Researcher: The target is a DUF4440 domain-containing protein from a Saprospiraceae bacterium.

Target sequence: MNTRLFYLIAIICFSLLSPASGQESDRVRTEIEDLLSMQSEAWNKGDIEGFMQTYWDQDELQFLSKSGPTFGYQNTLQNYYKRYPDRQSMGQLTFNVISLNKRSRKVYSLIGRYHLERVGIDNLEGYFLLILQKIRGHWKIVADSTH

Starting minibinder sequence: DEEDDDMLEAAHAFAMTLYEAIIEIIRSGGDDPEELRELARELVRLIARVRKAMEDGDDDFELTEEDQRLLQEAFEALVEYLAKQ

Predicted complex (target, then binder):
Amino acid sequence: MNTRLFYLIAIICFSLLSPASGQESDRVRTEIEDLLSMQSEAWNKGDIEGFMQTYWDQDELQFLSKSGPTFGYQNTLQNYYKRYPDRQSMGQLTFNVISLNKRSRKVYSLIGRYHLERVGIDNLEGYFLLILQKIRGHWKIVADSTH
Amino acid sequence: DEEDDDMLEAAHAFAMTLYEAIIEIIRSGGDDPEELRELARELVRLIARVRKAMEDGDDDFELTEEDQRLLQEAFEALVEYLAKQ
Repeated sequence: MNTRLFYLIAIICFSLLSPASGQESDRVRTEIEDLLSMQSEAWNKGDIEGFMQTYWDQDELQFLSKSGPTFGYQNTLQNYYKRYPDRQSMGQLTFNVISLNKRSRKVYSLIGRYHLERVGIDNLEGYFLLILQKIRGHWKIVADSTH
Repeated sequence: DEEDDDMLEAAHAFAMTLYEAIIEIIRSGGDDPEELRELARELVRLIARVRKAMEDGDDDFELTEEDQRLLQEAFEALVEYLAKQ
């Protein structure tokens, strides 16, 4: 295991050792990991709109990719439809969380890796950074940078 | 304008996350390339601007095109580091 990845893992483990905030962090981590699981489950059923329900449904949503920024929920949804027009192109999505950090009581950041296993065309994989915010009792992705 | 405050908080969290990642790359590497140090300095300046906008309640604050390029460059540096691990 590379020393750099070890430091990222150590930061997460240190957060879990705090008695009271450790319980809150464990619960929030579970909620956010469940959000990612629900998101990938929708994708794996071919349901891009279900996948998008984890995103903040506002014009202020920021999505940054190699192609440049996309602003707003509707533009992001349309870009997903354009890039993934069928089940073959969507493939099977899995996520791996690299780090999850509290920024405030209602704001977390997450760095992760994705893999799209696809039959008959090249697989896709890369890294992403999410900013998640608790809005009206629900965690939502308010910013997404994917490479 | 609660949604505008949410956007500033998200921008702050985004820049802070990348700043901390770049600092960890620098601290963990034996060599400390000047490019990474420059990215960190630019991120500090962006963070300062975002914090000031948050303190002032600046509803007109927007990330500039240069700010967006900085965030993308910092994320690409992080991706390159992670891919080599």

Modeller: Every structure and every change in binding here is a prediction, not a measurement.

Researcher: The first round is L82V. In the binder's third helix, L82 rests against target Y127. How does the variant stack up against the starting design, our baseline?

Modeller: Far behind it in predicted binding. The variant cannot be placed on the target with confidence. Valine is shorter than leucine and less comfortable in a helix, so it may fail to reach the tyrosine ring.

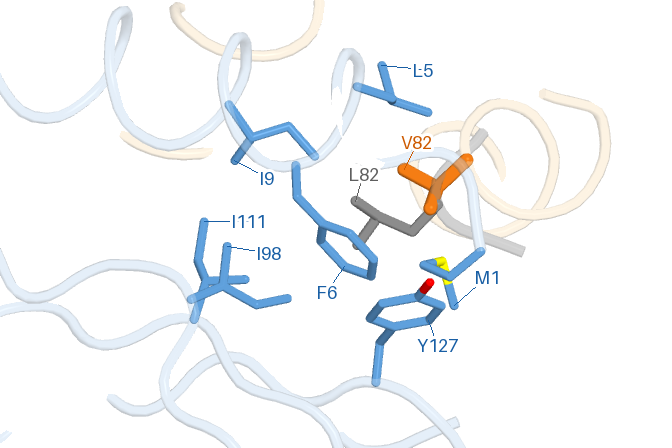
L82V near target I98, I111 and Y127, with the old side chain gray, the new one orange and target residues blue. Dashes in these pictures mark polar contacts in a single prediction; some don't hold up in repeat predictions, and the text doesn't count them.

Researcher: Binder E20, in the first helix, forms a salt bridge with target R103. Would ordering E20Q give me a better binder?

Modeller: No, a worse one is predicted. Q20 still hydrogen bonds to R103, but it is neutral. Since the two side chains are similar in shape, the missing charge is the likely cause.

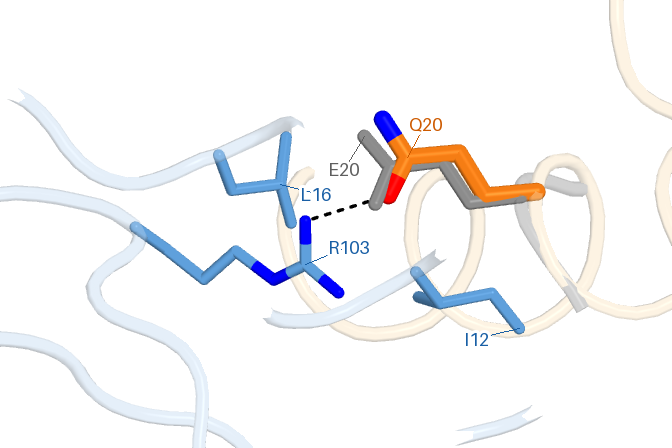
E20Q with target I12, L16 and R103.

Researcher: Next is M16Y+F75V. Binder M16 only grazes target R103, while F75, in the third helix, lies against target Y127, F128, L129, S145, T146 and H147. Would this bind better or worse than the baseline?

Modeller: Far worse, by prediction, and no reliable binding arrangement emerges. Valine could hardly cover the surface that the phenylalanine ring does, which makes F75V the natural suspect, though M16Y may contribute.

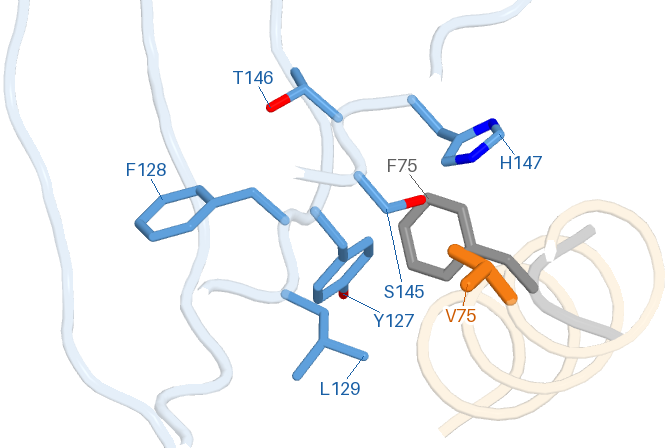
F75V with target Y127, F128, L129, S145, T146 and H147.

Researcher: Can E20Q+S28Q be regarded as beneficial? Binder E20 pairs with target R103, and S28, further along that helix, has no lasting contact.

Modeller: No, it is predicted to be detrimental. Again a hydrogen bond replaces the salt bridge, while Q28 merely brushes target R4, Y7, L8 and I11. Those glancing contacts apparently cannot repay the lost charge.

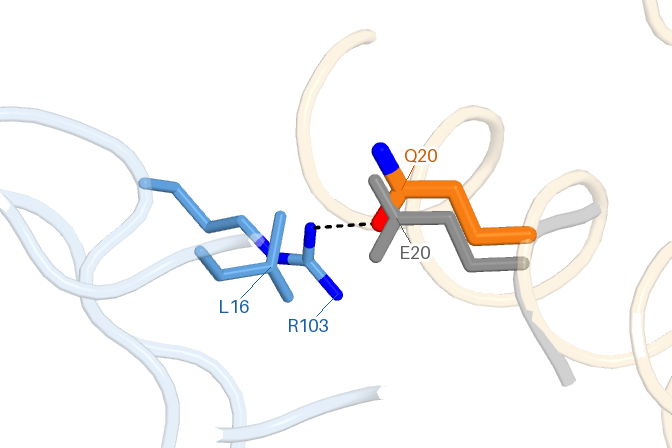
E20Q with target L16 and R103.

Researcher: Binder M7, in the first helix, meets target W56 and E60, and V79, in the third, meets target Y127 and H147. How does M7R+V79M stack up?

Modeller: Far behind the baseline in predicted binding, with no dependable placement on the target. Methionine might crowd the rings beside position 79, but this pair alone cannot tell us which mutation is responsible.

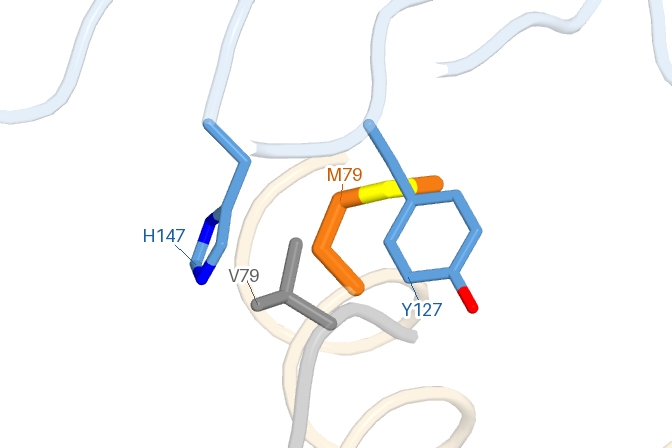
V79M with target Y127 and H147.

Researcher: Would ordering E3N+F14M give me a better binder? Both are in the first helix, where E3 touches target W56 and F14 sits against target L64, L129, I131, A143 and S145.

Modeller: Yes, a better one is expected, and it becomes the baseline. N3 keeps W56, reaches target Q58 and E60, and hydrogen bonds to Q58. M14 retains only L129, I131 and A143. Binder D6 also gains target W56, and binder E9 a hydrogen bond to target Q133. Removing a negative charge near E60 may help, as may a flexible hydrophobic side chain at 14, but their shares cannot be separated.

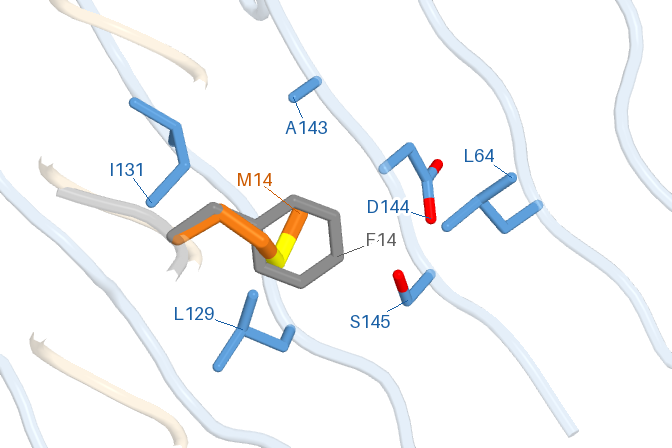
F14M with target L64, L129, I131, A143, D144 and S145.

Researcher: Binder L18, in the first helix, leans on target L129, and binder L63, in a loop, skims target Q62. Would L18V+L63I bind better or worse?

Modeller: Far worse, according to the prediction. V18 scarcely reaches L129, and I63 stays marginal. Binder T17 gains target I111 and binder Q68 gains target L64, but binder F75 loses target T146. Shortening residue 18 plausibly loosens the hydrophobic fit, although neither mutation is isolated.

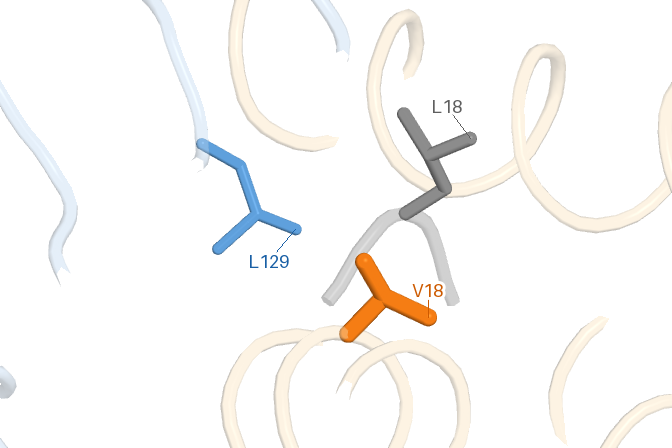
L18V with target L129.

Researcher: Binder Q68, in the third helix, lies against target F71. Can Q68V be regarded as beneficial?

Modeller: No, it is predicted to be inconsequential, so the baseline stays. V68 touches target P69 instead of F71, apparently exchanging one modest contact for another.

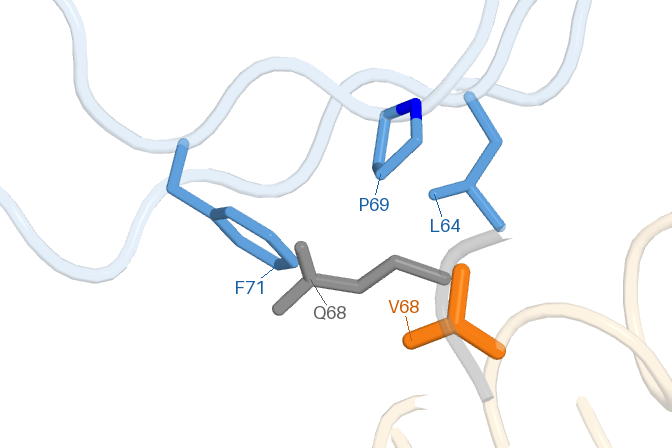
Q68V with target L64, P69 and F71.

Researcher: Now N3R+T17I. Binder N3 contacts target W56, Q58 and E60. Binder T17, in the first helix, hydrogen bonds to target R103 and S109 and touches target L129. How does the pair stack up?

Modeller: Far behind in predicted binding, and its position on the target is uncertain. Isoleucine lacks the hydroxyl that threonine uses for hydrogen bonding, while arginine may be too long to take asparagine's place at Q58. Either could be to blame.

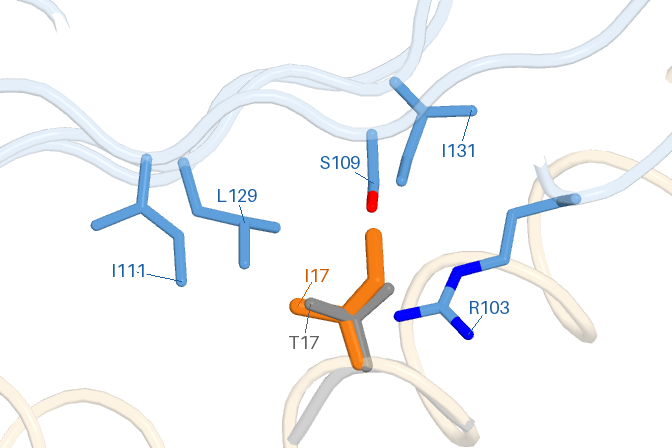
T17I, with the variant laid onto the earlier design's pose, beside target R103, S109, I111, L129 and I131.

Researcher: In this baseline, binder M7 touches target E60 and binder Q68 touches target F71. Would ordering M7R+Q68Y give me a better binder?

Modeller: Yes, a far better one is predicted, and it is the new baseline. Y68 spreads across target L64, P69 and F71 and hydrogen bonds to target Q62. R7 stays against E60, though without a salt bridge. Binder L71 gains target L64, while binder V79 loses target H147. Tyrosine seems well suited to a hydrophobic patch with a polar rim, but R7 may share the credit. Arginine being acceptable here also points suspicion at V79M in the earlier pair, albeit on a different background.

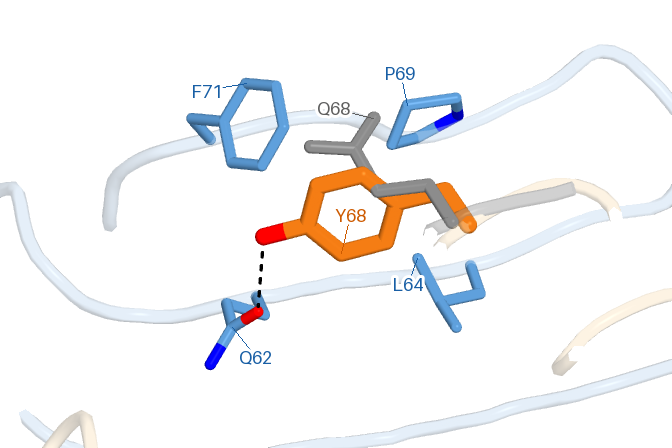
Q68Y with target Q62, L64, P69 and F71.

Researcher: Binder E2 has no consistent partner, and Y68 engages target Q62, L64, P69 and F71. Would E2M+Y68Q bind better or worse?

Modeller: The prediction is far worse. Q68 keeps only F71. M2 finds target W56 and I135, and binder D1 forms a salt bridge with target R136, but binder N3 loses target W56 and Q58. The result supports a role for the tyrosine, though the rearranged start of the binder could also be costly.

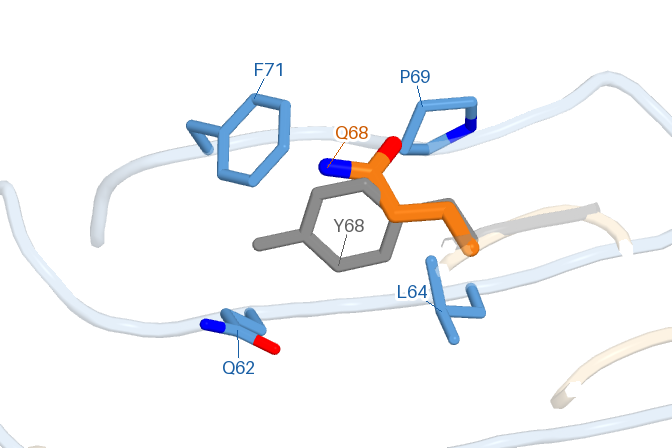
Y68Q with target Q62, L64, P69 and F71.

Researcher: Can N3K+A13L be regarded as beneficial? Binder N3 touches target W56 and E60 and hydrogen bonds to target Q58, while A13, in the first helix, faces target R103 and I131.

Modeller: No, it is predicted to be strongly detrimental. K3 retains only E60, and L13 keeps the alanine's partners. Binder R7 moves from E60 toward target D59 and Q62, and binder D6 loses its packing against target Q133. Leucine may be too bulky for a close approach, or lysine may lose the hold that asparagine provides.

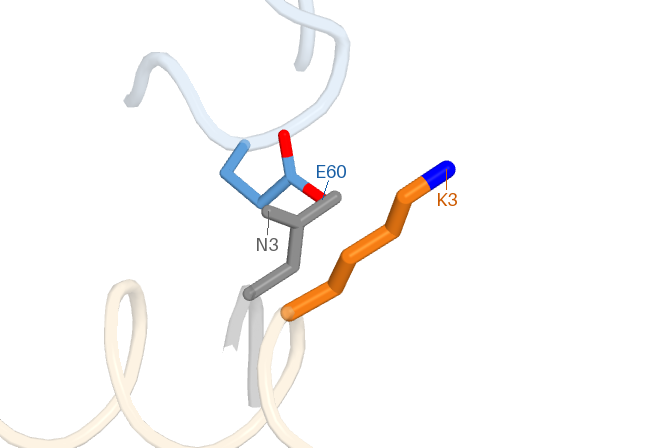
N3K beside target E60, with the old binder laid onto the new pose.

Researcher: Binder R7 lies beside target E60, and binder E76, in the third helix, hydrogen bonds to target H147. How does R7N+E76M stack up?

Modeller: Behind the baseline in predicted binding. N7 still touches E60, and M76 meets H147 without the hydrogen bond. Binder N3 loses packing against target Q58, and binder L71 loses target L64. Giving up a positive charge near E60 could explain it, as could the change at 76.

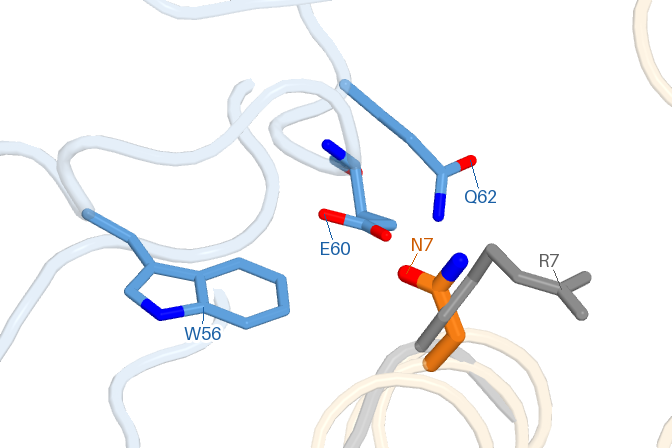
R7N with target W56, E60 and Q62.

Researcher: Binder Q72, in the third helix, hydrogen bonds to the backbone of target S65. Would ordering Q72I give me a better binder?

Modeller: Yes, a better one is predicted, and it becomes the baseline. I72 gives up that bond and settles against target L64 and G68. Binder D6 gains a hydrogen bond to target Q133, and binder E76 packs against target H147, although binder D1 comes near the like-charged target E60. Covering more of L64, alongside binder Y68 and L71, is probably worth more than a polar bond that water can replace.

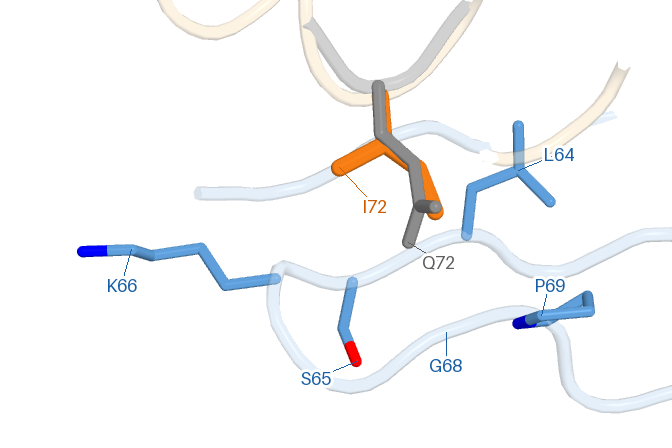
Q72I with target L64, S65, K66, G68 and P69.

Researcher: Binder M16 grazes target R103, and K84, late in the third helix, has no regular contact. Would M16E+K84S bind better or worse?

Modeller: Neither; predicted binding is about the same, and the baseline stays. E16 hardly meets R103 despite its opposite charge, and S84 just brushes target N2. Binder E76 switches to hydrogen bonding with target H147. Both mutated positions seem too peripheral to matter much.

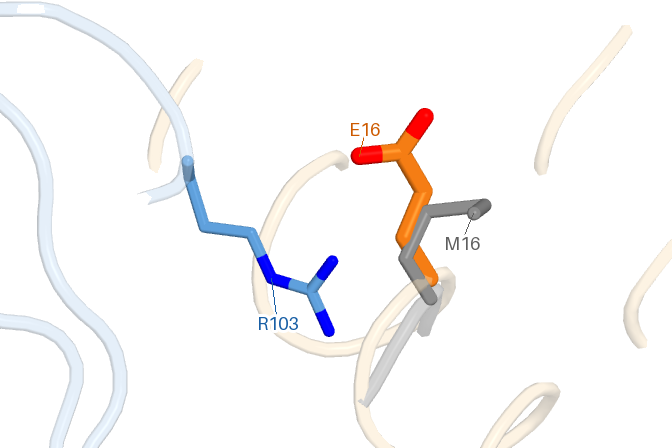
M16E with target R103.

Researcher: Binder E24, in the first helix, makes no lasting contact, and binder L82 rests on target Y127. Can E24D+L82K be regarded as beneficial?

Modeller: No, it is predicted to be detrimental. D24 remains uninvolved and K82 still reaches Y127, but binder F75 loses target T146, and binder E76 its packing against target H147. Lysine's charge may suit this spot poorly. Together with L82V, that suggests a need for both reach and hydrophobicity, though E24D could contribute.

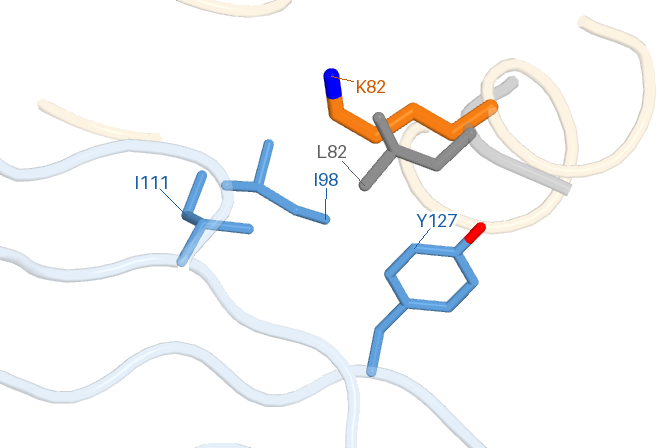
L82K with target I98, I111 and Y127.

Researcher: Binder E76 lies against target H147. How does E76S stack up?

Modeller: Roughly level in predicted binding, so the baseline is unchanged. S76 hydrogen bonds to H147, suggesting that a small polar group suffices and the negative charge is dispensable.

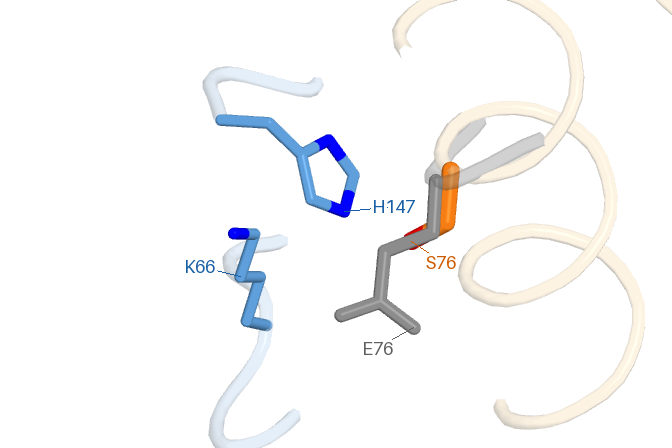
E76S with target K66 and H147.

Researcher: Binder E20 forms its salt bridge with target R103, and binder L71, in the third helix, touches target L64. Would ordering E20A+L71V give me a better binder?

Modeller: No, a worse one is expected. A20 loses R103, while V71 keeps L64. Binder M14 trades target L129 for L64, and binder I72 trades L64 for target K66. The missing salt bridge fits the E20Q result, although the shorter valine may also disturb packing.

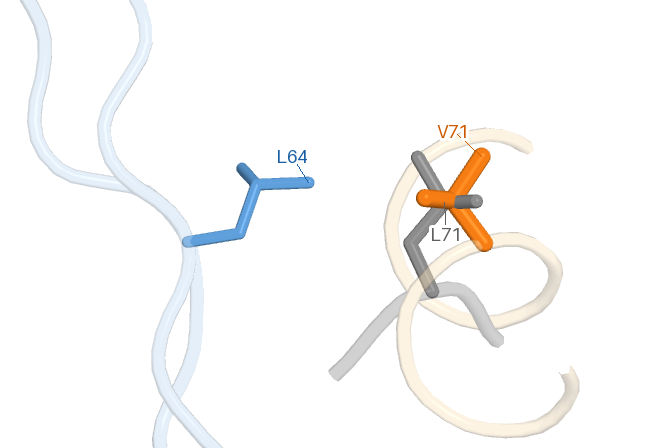
E20A+L71V, showing L71V beside target L64.

Researcher: Which design comes out best overall?

Modeller: The one carrying E3N+M7R+F14M+Q68Y+Q72I. It is predicted to bind far better than the starting design, with a confidently modelled interface.

Final sequence: DENDDDRLEAAHAMAMTLYEAIIEIIRSGGDDPEELRELARELVRLIARVRKAMEDGDDDFELTEEDYRLLIEAFEALVEYLAKQ

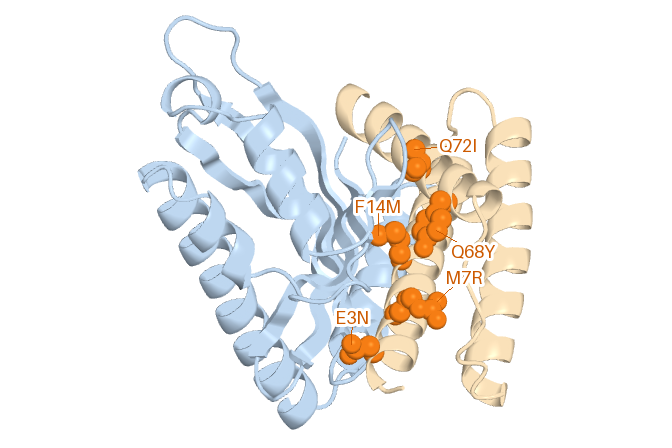
The whole final complex, with the target pale blue, the binder pale orange and side chains that differ from the start as orange spheres.

Researcher: What does this target want from a binder?

Modeller: The predictions favor two helices lying across its strands. In the binder's first helix, they favor a negative charge at 20 for target R103, a hydroxyl at 17 for target R103 and S109, and hydrophobic M14 and L18 against target L129, with small A13 nearby. Neutral N3 and positive R7 appear to suit the target loop bearing Q58 and E60.

In the third helix, they favor Y68, L71 and I72 around target L64, with the tyrosine also bonding to target Q62, and F75, V79 and L82 against target Y127. Position 76 accepts glutamate or serine, and 16 and 84 look tolerant.

The clearest things to avoid are neutralizing binder E20 and shortening L82. Paired mutations also caution against shrinking binder L18, Y68 or F75, enlarging A13 or V79, removing the T17 hydroxyl, and placing long basic residues at 3 or lysine at 82, although those individual effects remain inferences.